# Refining a minibinder against a glycine cleavage system repressor

The target is the glycine cleavage system transcriptional repressor from Gammaproteobacteria.

Target sequence: MQIHMLISFIADDRPGLVKSLSEVVNAHQGNWLESRMAKLSGKFAGVVRVAVPEERVGEFDGALQSLGNEGLTLRLETCPDTPVAADLVPYRLEILGHDRPGIVHEFSAALARRHINVFDLRSDITSAAMSADPLFTAVASFHAPADLDIDELRDQLEAIADELLLEYTLSAL

Starting binder: SRIVELDIEREIRVGDRIVTLTVFFVVDRDDLDPDISDEDGDDDLSSNYSWSLRNPGGGPIPSEEEIDAAVERAKAIAREELQ

Predicted structure:
């Protein structure tokens, strides 16, 4: 009997990390079903959903933990069955401006107060070529109920952007 | 928009199966120069990206070398689309 499990991991980025992980999966008659991975700040991190024979789960977990000797910090969990929420509208939030503390906190708090989960957030700090002042950029994707008061959210986001001297764009997708 | 999202799909053959790699880029268009790599060998596409791999039906995933090659091809495609 196969069970679905989630591997989450992080390591210093180097060649051979995917190879090491996939070899453990294959050695335990596991199937690598889907994954999402990112390279960021010299680290490599991600999640992998696998199917593993139930009788091999303990051995599989032990072998995965042994990858700690190769610099992988990882966890193994069972995959919960979670119902798909209906009637959600996708949105995209873009943020741009001079870098300063609290940008992500203020915007995420506004979303959290409205019970909005962000499902993807990418951000970066870059040097502007002409000014050398650090620029903050971010793109967030979230789903919200169709009945969300979007105008009230826009008012709050505009207030945050004005206070922090940022530009933002909120788009329905 | 100055901030651009690109999702580039690549199909990788593994034996008789096809595995789908999607590479996700978020790029400040003003910082991109597809003809120049800096001293560190990094540009916005080379060091800060994510990817997902879908392997329907299970079985072995592509080798790390095959994944890396597909990522590099995805970067080249992304650079072309941004110009």
């Amino acid at each position: 009997m196969q069970i679905h499990m989630l591997i989450s991991f992080i390591a210093d980025d180097r060649p051979g990390l995917v190879k090491s992980l996939s070899e453990v999966v294959n050695a335990h008659q596991g199937n690598w079903l889907e994954s999402r991975m990112a390279k960021l700040s010299g680290k490599f991190a991600g999640v992998v959903r696998v199917a593993v024979p139930e009788e091999r789960v303990g051995e599989f977990d032990g072998a995965l933990q042994s990858l700690g000797n190769e610099g992988l910090t990882l966890r193994l969990e069972t995959c919960p069955d979670t119902p798909v929420a209906a009637d959600l509208v996708p949105y995209r939030l873009e943020i741009l401006g001079h870098d300063r503390p609290g940008i992500v906190h203020e915007f995420s708090a506004a979303l959290a107060r409205r019970h909005i989960n962000v499902f993807d957030l990418r951000s970066d700090i870059t040097s502007a070529a002409m000014s050398a002042d650090p620029l903050f950029t971010a793109v967030a994707s979230f789903h919200a109920p169709a009945d969300l008061d979007i105008d009230e959210l826009r008012d709050q986001l505009e207030a945050i952007a004005d206070e922090l001297l940022l530009e933002y764009t909120l788009s329905a997708l | 928009s100055r901030i651009v999202e690109l999702d580039i799909e690549r199909e990788i053959r593994v034996g008789d199966r096809i595995v789908t790699l999607t590479v996700f880029f978020v790029v400040d268009r003003d910082d991109l120069d597809p003809d120049i790599s800096d001293e560190d060998g990094d540009d916005d596409l080379s060091s800060n990206y994510s990817w997902s791999l879908r392997n329907p039906g299970g079985g072995p995933i592509p080798s790390e070398e095959e994944i890396d090659a597909a990522v590099e091809r995805a970067k080249a495609i992304a650079r072309e689309e941004l110009q």

Every structure and outcome here is a computational prediction, not an assay result.

## Step 1: I3->H

The starting binder is the first reference, the design each variant is compared with until another surpasses it. Its I3, on the first strand, rests against target T137 and V139. What does I3->H do?

Predicted affinity is about the same, so the reference stays. H3 keeps T137 but loses V139, while binder E5 stops packing against target R92 and binder V26 leaves V139. These contacts appear to matter little here.

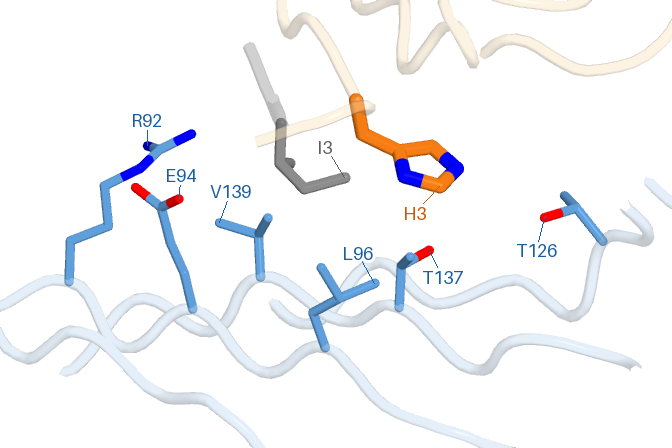
I3->H near target T137 and V139, with the old side chain gray, the new one orange and target residues blue. Throughout, dashed lines are the polar contacts of just the one model drawn; some don't hold up in repeat predictions, and the text doesn't count them.

## Step 2: E5->Q and I61->L

Binder E5 forms a salt bridge with target R92 and touches V139, though it lies near the like-charged D120. I61, in a binder loop, sits against target S22 and W32. How do E5->Q and I61->L fare together?

Predicted affinity is lower, and both are dropped. The variant cannot be placed reliably on the target. Glutamine gives up the charge needed for a salt bridge and leucine branches differently from isoleucine, so either could be responsible.

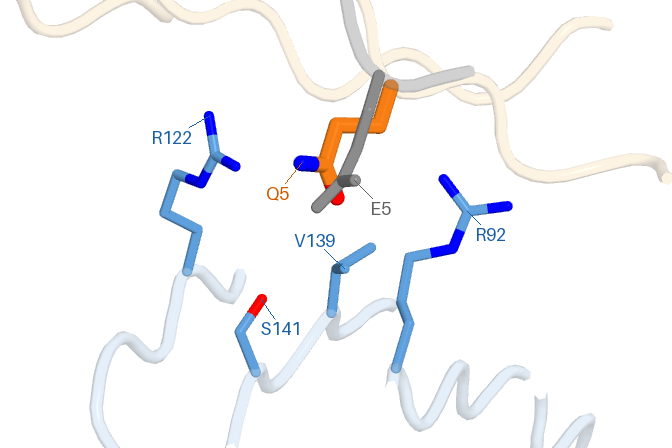
E5->Q beside target R92, R122 and V139.

## Step 3: V26->K and I61->E

On the binder's second strand, V26 contacts target R122 and V139, while I61 meets S22 and W32. What follows from V26->K with I61->E?

The pair is discarded, with much lower predicted affinity and no dependable binding mode. Both substitutions put charge into a hydrophobic contact, and lysine may also repel R122, but their effects cannot be separated.

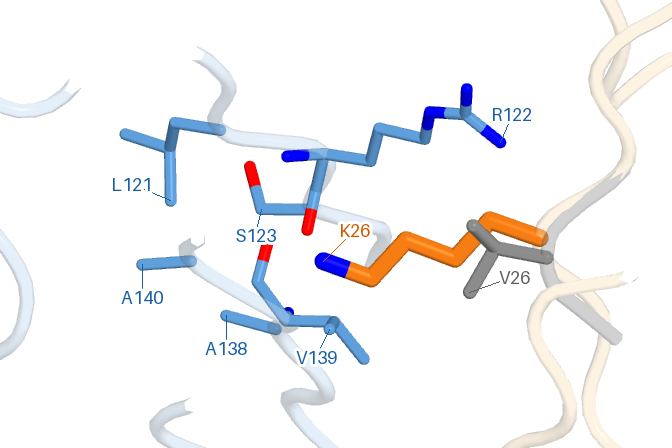
V26->K near target R122 and V139, with the variant overlaid on the reference pose.

## Step 4: D31->Q, S47->E and S52->R

In the binder's loops, D31 grazes target T126 and S127, and S47 grazes K39. S52, on the third strand, lies against target R36. What comes of combining D31->Q, S47->E and S52->R?

Predicted affinity is higher, making this the new reference. Q31 settles against T126, E47 still only brushes K39, and R52 lies against R36 despite their shared positive charge. Binder E5 loses its packing with R92, as F24 does with R36. The longer side chains may cover more target surface, but no single substitution can take the credit.

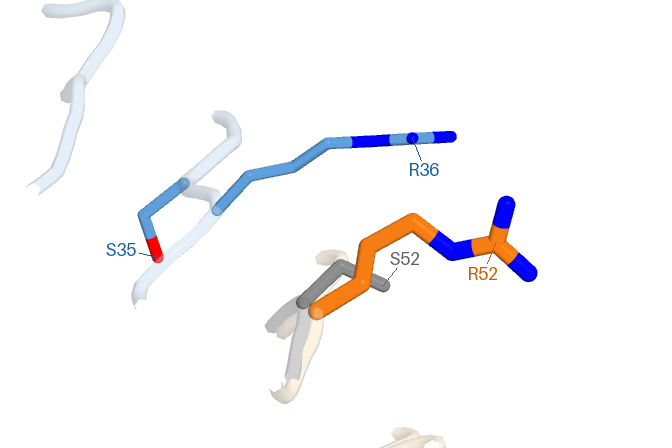
S52->R beside target S35 and R36.

## Step 5: W51->T

Binder W51, on the third strand, presses its rings against target V18, M37 and F44, and its backbone hydrogen-bonds to that of M37. How does the interface respond to W51->T?

The substitution is kept, because predicted affinity is higher. T51 retains only the backbone bond, so the contacts do not explain the gain. Threonine favors β-strands and may steady the pairing with the target's strand.

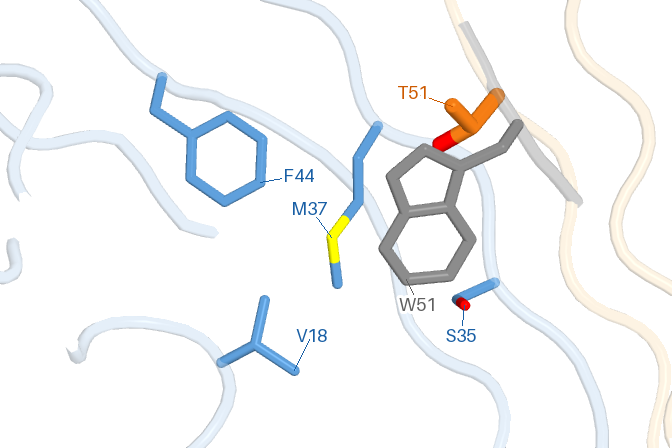
W51->T facing target V18, M37 and F44.

## Step 6: D7->Q and I61->R

Binder D7, on the first strand, has no lasting target contact, whereas I61 nestles against target S22 and W32. Where do D7->Q and I61->R lead?

They lead to far lower predicted affinity and an uncertain placement, and neither is retained. A long, charged arginine probably suits isoleucine's site poorly, although removing the charge at position 7 could contribute.

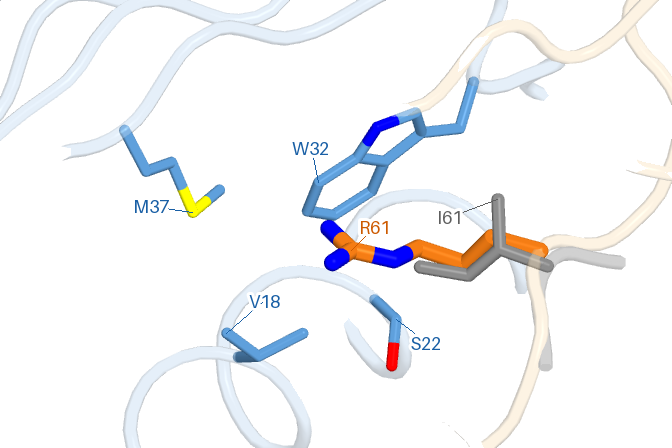
I61->R near target S22 and W32, with the variant superimposed on the reference pose.

## Step 7: D30->Q

D30 lies in a binder loop and makes no consistent contact with the target. Does D30->Q make a difference?

Predicted affinity is essentially unchanged, and the reference keeps D30. Q30 also stays clear of the target, which probably explains the tolerance. Elsewhere, a backbone hydrogen bond appears between binder Y49 and target K39, without evident benefit.

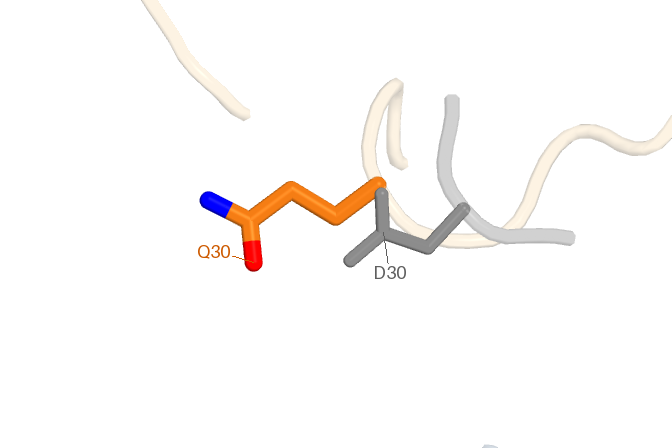
D30->Q with the old binder laid onto the new pose and no target residue close enough to draw.

## Step 8: I61->V

Valine is hydrophobic and β-branched like isoleucine, but one carbon smaller. With binder I61 lying against target S22 and W32, what is the effect of I61->V alone?

Predicted affinity is much lower, so isoleucine stays. The model no longer settles on a trustworthy complex. This isolates position 61 and suggests that the site needs isoleucine's particular size and shape, which also fits the losses in the variants carrying leucine, glutamate and arginine.

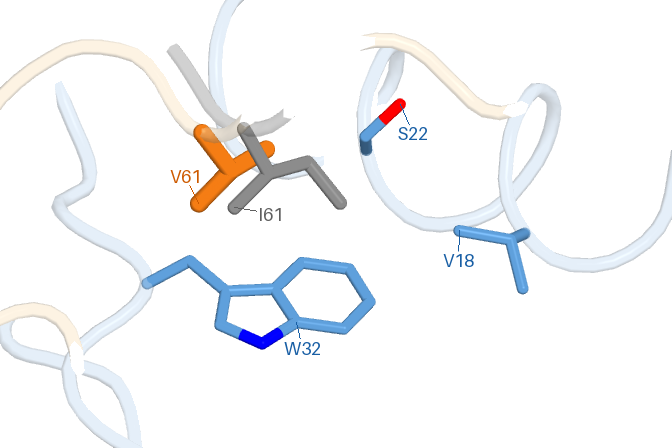
I61->V beside target V18, S22 and W32.

## Step 9: F24->Y, R52->I and E64->D

Binder F24, on the second strand, leans on target R122, and R52 on target R36. E64, in the binder's helix, hydrogen-bonds to the backbone of target G16, V18 and K19 and touches G16 and V18. What happens with F24->Y, R52->I and E64->D?

The reference holds, since this trio has lower predicted affinity. Y24 and I52 keep their partners, but D64 retains only the bond to G16. Glutamate seems to cap the start of a target helix, where backbone NH groups are exposed, and aspartate may be too short to do so fully. The other substitutions could share the blame.

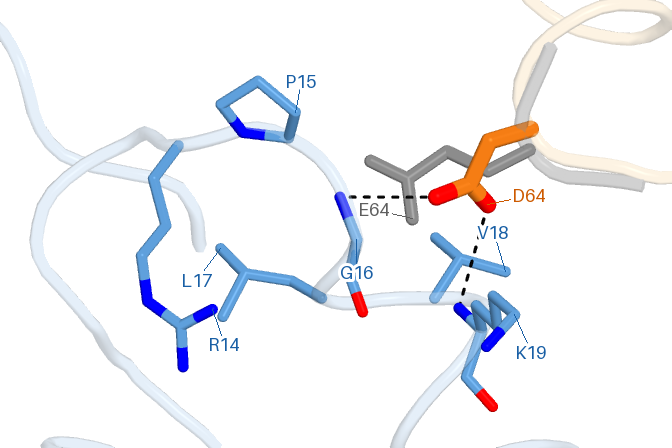
E64->D near target G16, V18 and K19.

## Step 10: R2->D and E64->H

Binder R2, near the N-terminus, skims target L135, while E64 bonds to the backbone of target G16, V18 and K19. How does a design with R2->D and E64->H compare?

Its predicted affinity is far lower and its position on the target is unresolved, so it is set aside. Histidine likely cannot replace a negative carboxylate at the helix end, though the charge reversal at position 2 is not tested separately.

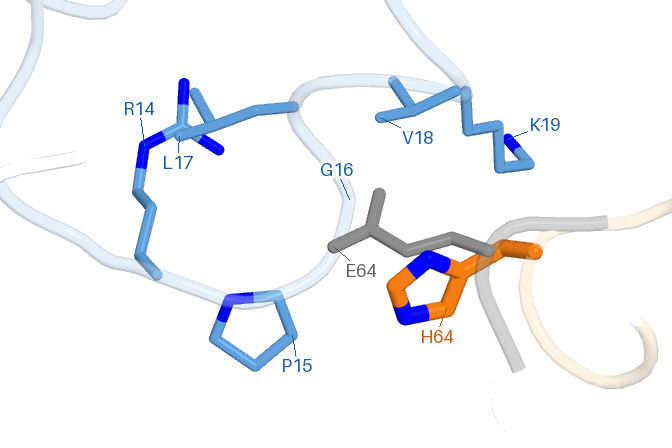
E64->H near target G16, V18 and K19.

## Step 11: N55->M and E64->W

Just past the binder's third strand, N55 hydrogen-bonds to the backbone of target W32, pairs its own backbone with L33 and rests against that residue. E64 caps the target helix beside G16. What do N55->M and E64->W bring?

They bring much lower predicted affinity, with no reliable docking, and are left behind. Each trades a side chain that bonds to the target's backbone for a larger, mostly nonpolar one, plausibly leaving polar groups without partners.

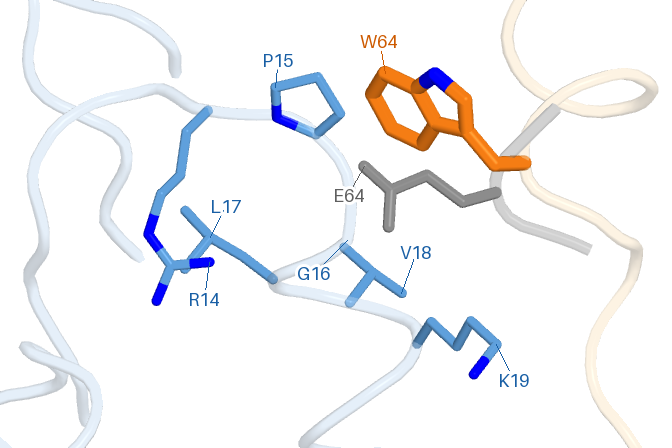
E64->W near target G16, V18 and K19.

## Step 12: F24->N, L53->E and I67->V

Binder F24 contacts target R122, L53 on the third strand pairs its backbone with target S35, and I67 in the helix just reaches target V18. What is the result of F24->N, L53->E and I67->V?

Predicted affinity ends up far lower, and the reference is unchanged. No convincing arrangement emerges to show why. All three reduce hydrophobic bulk, which might disturb the binder's own fold as well as the interface.

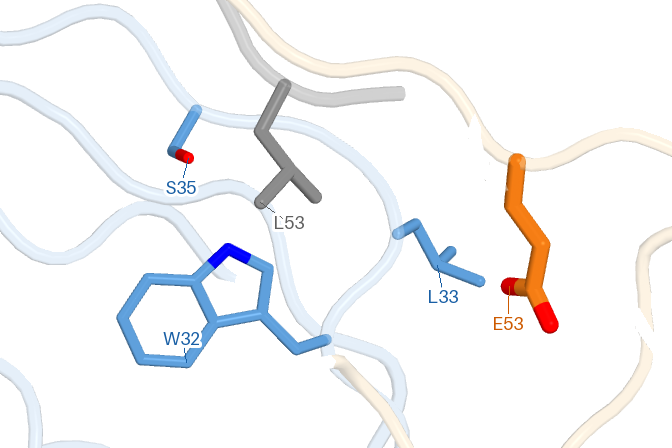
L53->E near target W32, L33 and S35, with the variant laid over the reference pose.

## Step 13: V26->F and E81->K

In the current reference, neither V26 on the binder's second strand nor E81 in its helix touches the target consistently. What do V26->F and E81->K change?

With higher predicted affinity, this variant becomes the reference. F26 spreads across target R122, S123, D124, T137, A138 and V139, while K81 stays away from the target. Binder Y49 also gains a backbone bond to target K39, and E64 now lies against K19. A broad ring covering the target's sheet is the likeliest explanation, although the two substitutions are not isolated.

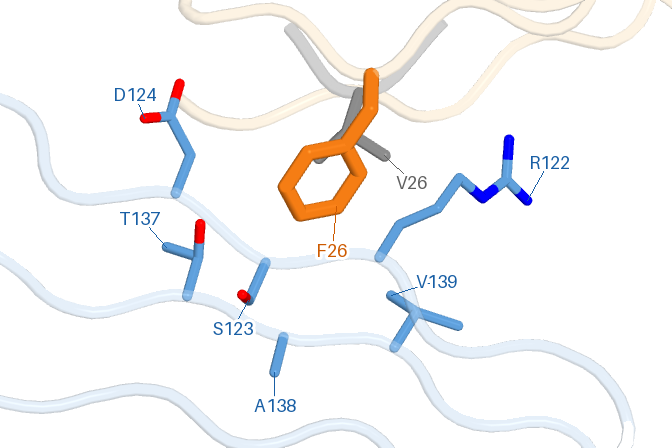
V26->F against target R122, D124, T137 and V139.

## Step 14: F26->E and R52->S

Binder F26 covers the target patch spanning R122 to D124 and T137 to V139, and R52 lies against the like-charged target R36. How do F26->E and R52->S play out?

Predicted affinity is much lower, so both are rejected. E26 forms a salt bridge with R122 but touches only that residue and V139, while S52 hydrogen-bonds to R36. Binder R2, Q31 and I36 gain contacts, and N55 and E64 lose some packing. The new polar bonds probably fail to make up for the ring's coverage, though losing R52 may also matter.

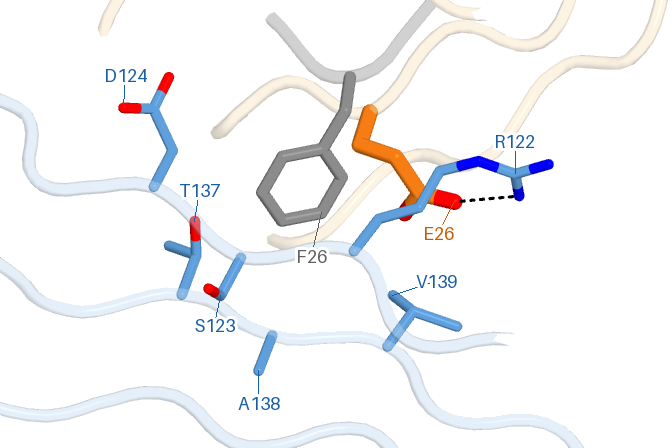
F26->E facing target R122, D124, T137 and V139.

## Step 15: F24->L, F25->L and G59->D

Binder F24 and F25 now make only glancing contact with target R122. G59, in a loop, hydrogen-bonds through its backbone to target N31. What follows from F24->L, F25->L and G59->D?

Far lower predicted affinity leaves the reference in place, and the complex is too uncertain to interpret. Glycine allows backbone angles that other residues resist, so aspartate might distort the loop leading to I61. Removing the aromatic rings could also contribute.

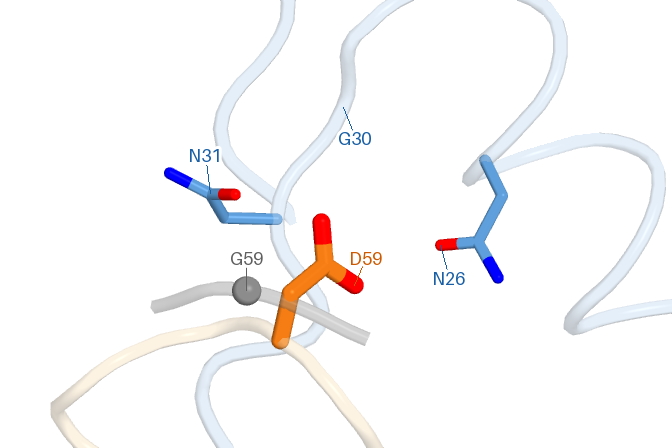
G59->D near target N26, G30 and N31.

## Step 16: F25->M

Binder F25, on the second strand, lies at the fringe of the interface and scarcely meets target R122. What does F25->M do on its own?

Predicted affinity is higher, and the substitution joins the reference. M25 has no persistent target contact, but binder R2 now rests on target L135, and I3 on L96 and T126. The effect is probably indirect, with flexible methionine letting the binder's sheet settle differently.

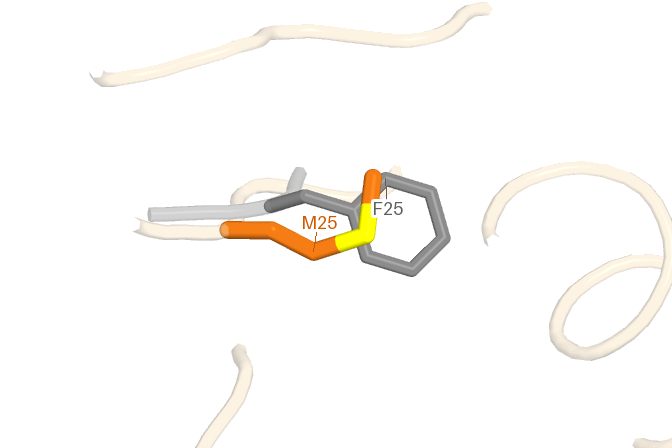
F25->M, with no target residue near enough to be shown.

## The resulting design

The design from step 16 is the best overall, with a confidently modelled interface and far higher predicted affinity than the start. It carries F25->M, V26->F, D31->Q, S47->E, W51->T, S52->R and E81->K.

Final binder: SRIVELDIEREIRVGDRIVTLTVFMFVDRDQLDPDISDEDGDDDLSENYSTRLRNPGGGPIPSEEEIDAAVERAKAIAREKLQ

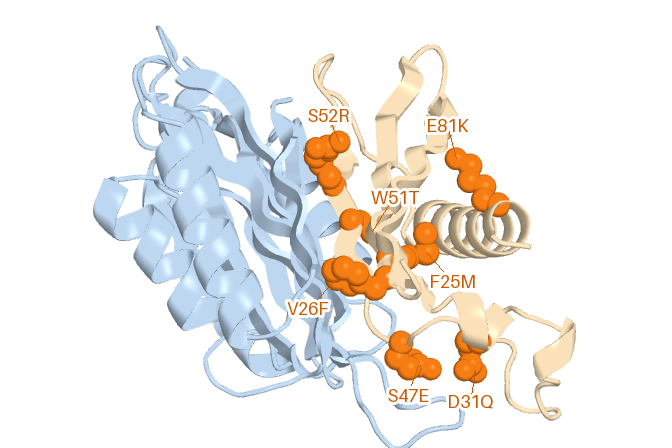
The whole final complex, with the target pale blue, the binder pale orange and the side chains that differ from the start as orange spheres.

## What this target wants from a binder

The predictions favor a binder strand paired with the target's sheet, with backbone bonds from binder Y49, T51, L53 and N55 to target K39, M37, S35 and L33. Threonine does better than tryptophan at position 51, so more contact is not always preferred.

Beside that strand, they favor isoleucine at binder position 61, against target S22 and W32, where even valine is costly. They also favor glutamate at 64, reaching the backbone of target G16, V18 and K19. Every variant replacing it does worse, though always alongside other substitutions.

On the target's other contact patch, the favored design lays an aromatic ring at binder position 26 between target R122 and V139. Acidic E5 and D7 form salt bridges with R122, and E5 also with R92. Methionine at 25 appears to help indirectly, while positions 3 and 30 tolerate the substitutions tried.

The predictions argue against charge at binder positions 26 and 61 and against shorter or bulkier residues at 64. More tentatively, they favor leaving F24, L53, N55 and G59 intact, since these are altered only in combinations with lower predicted affinity.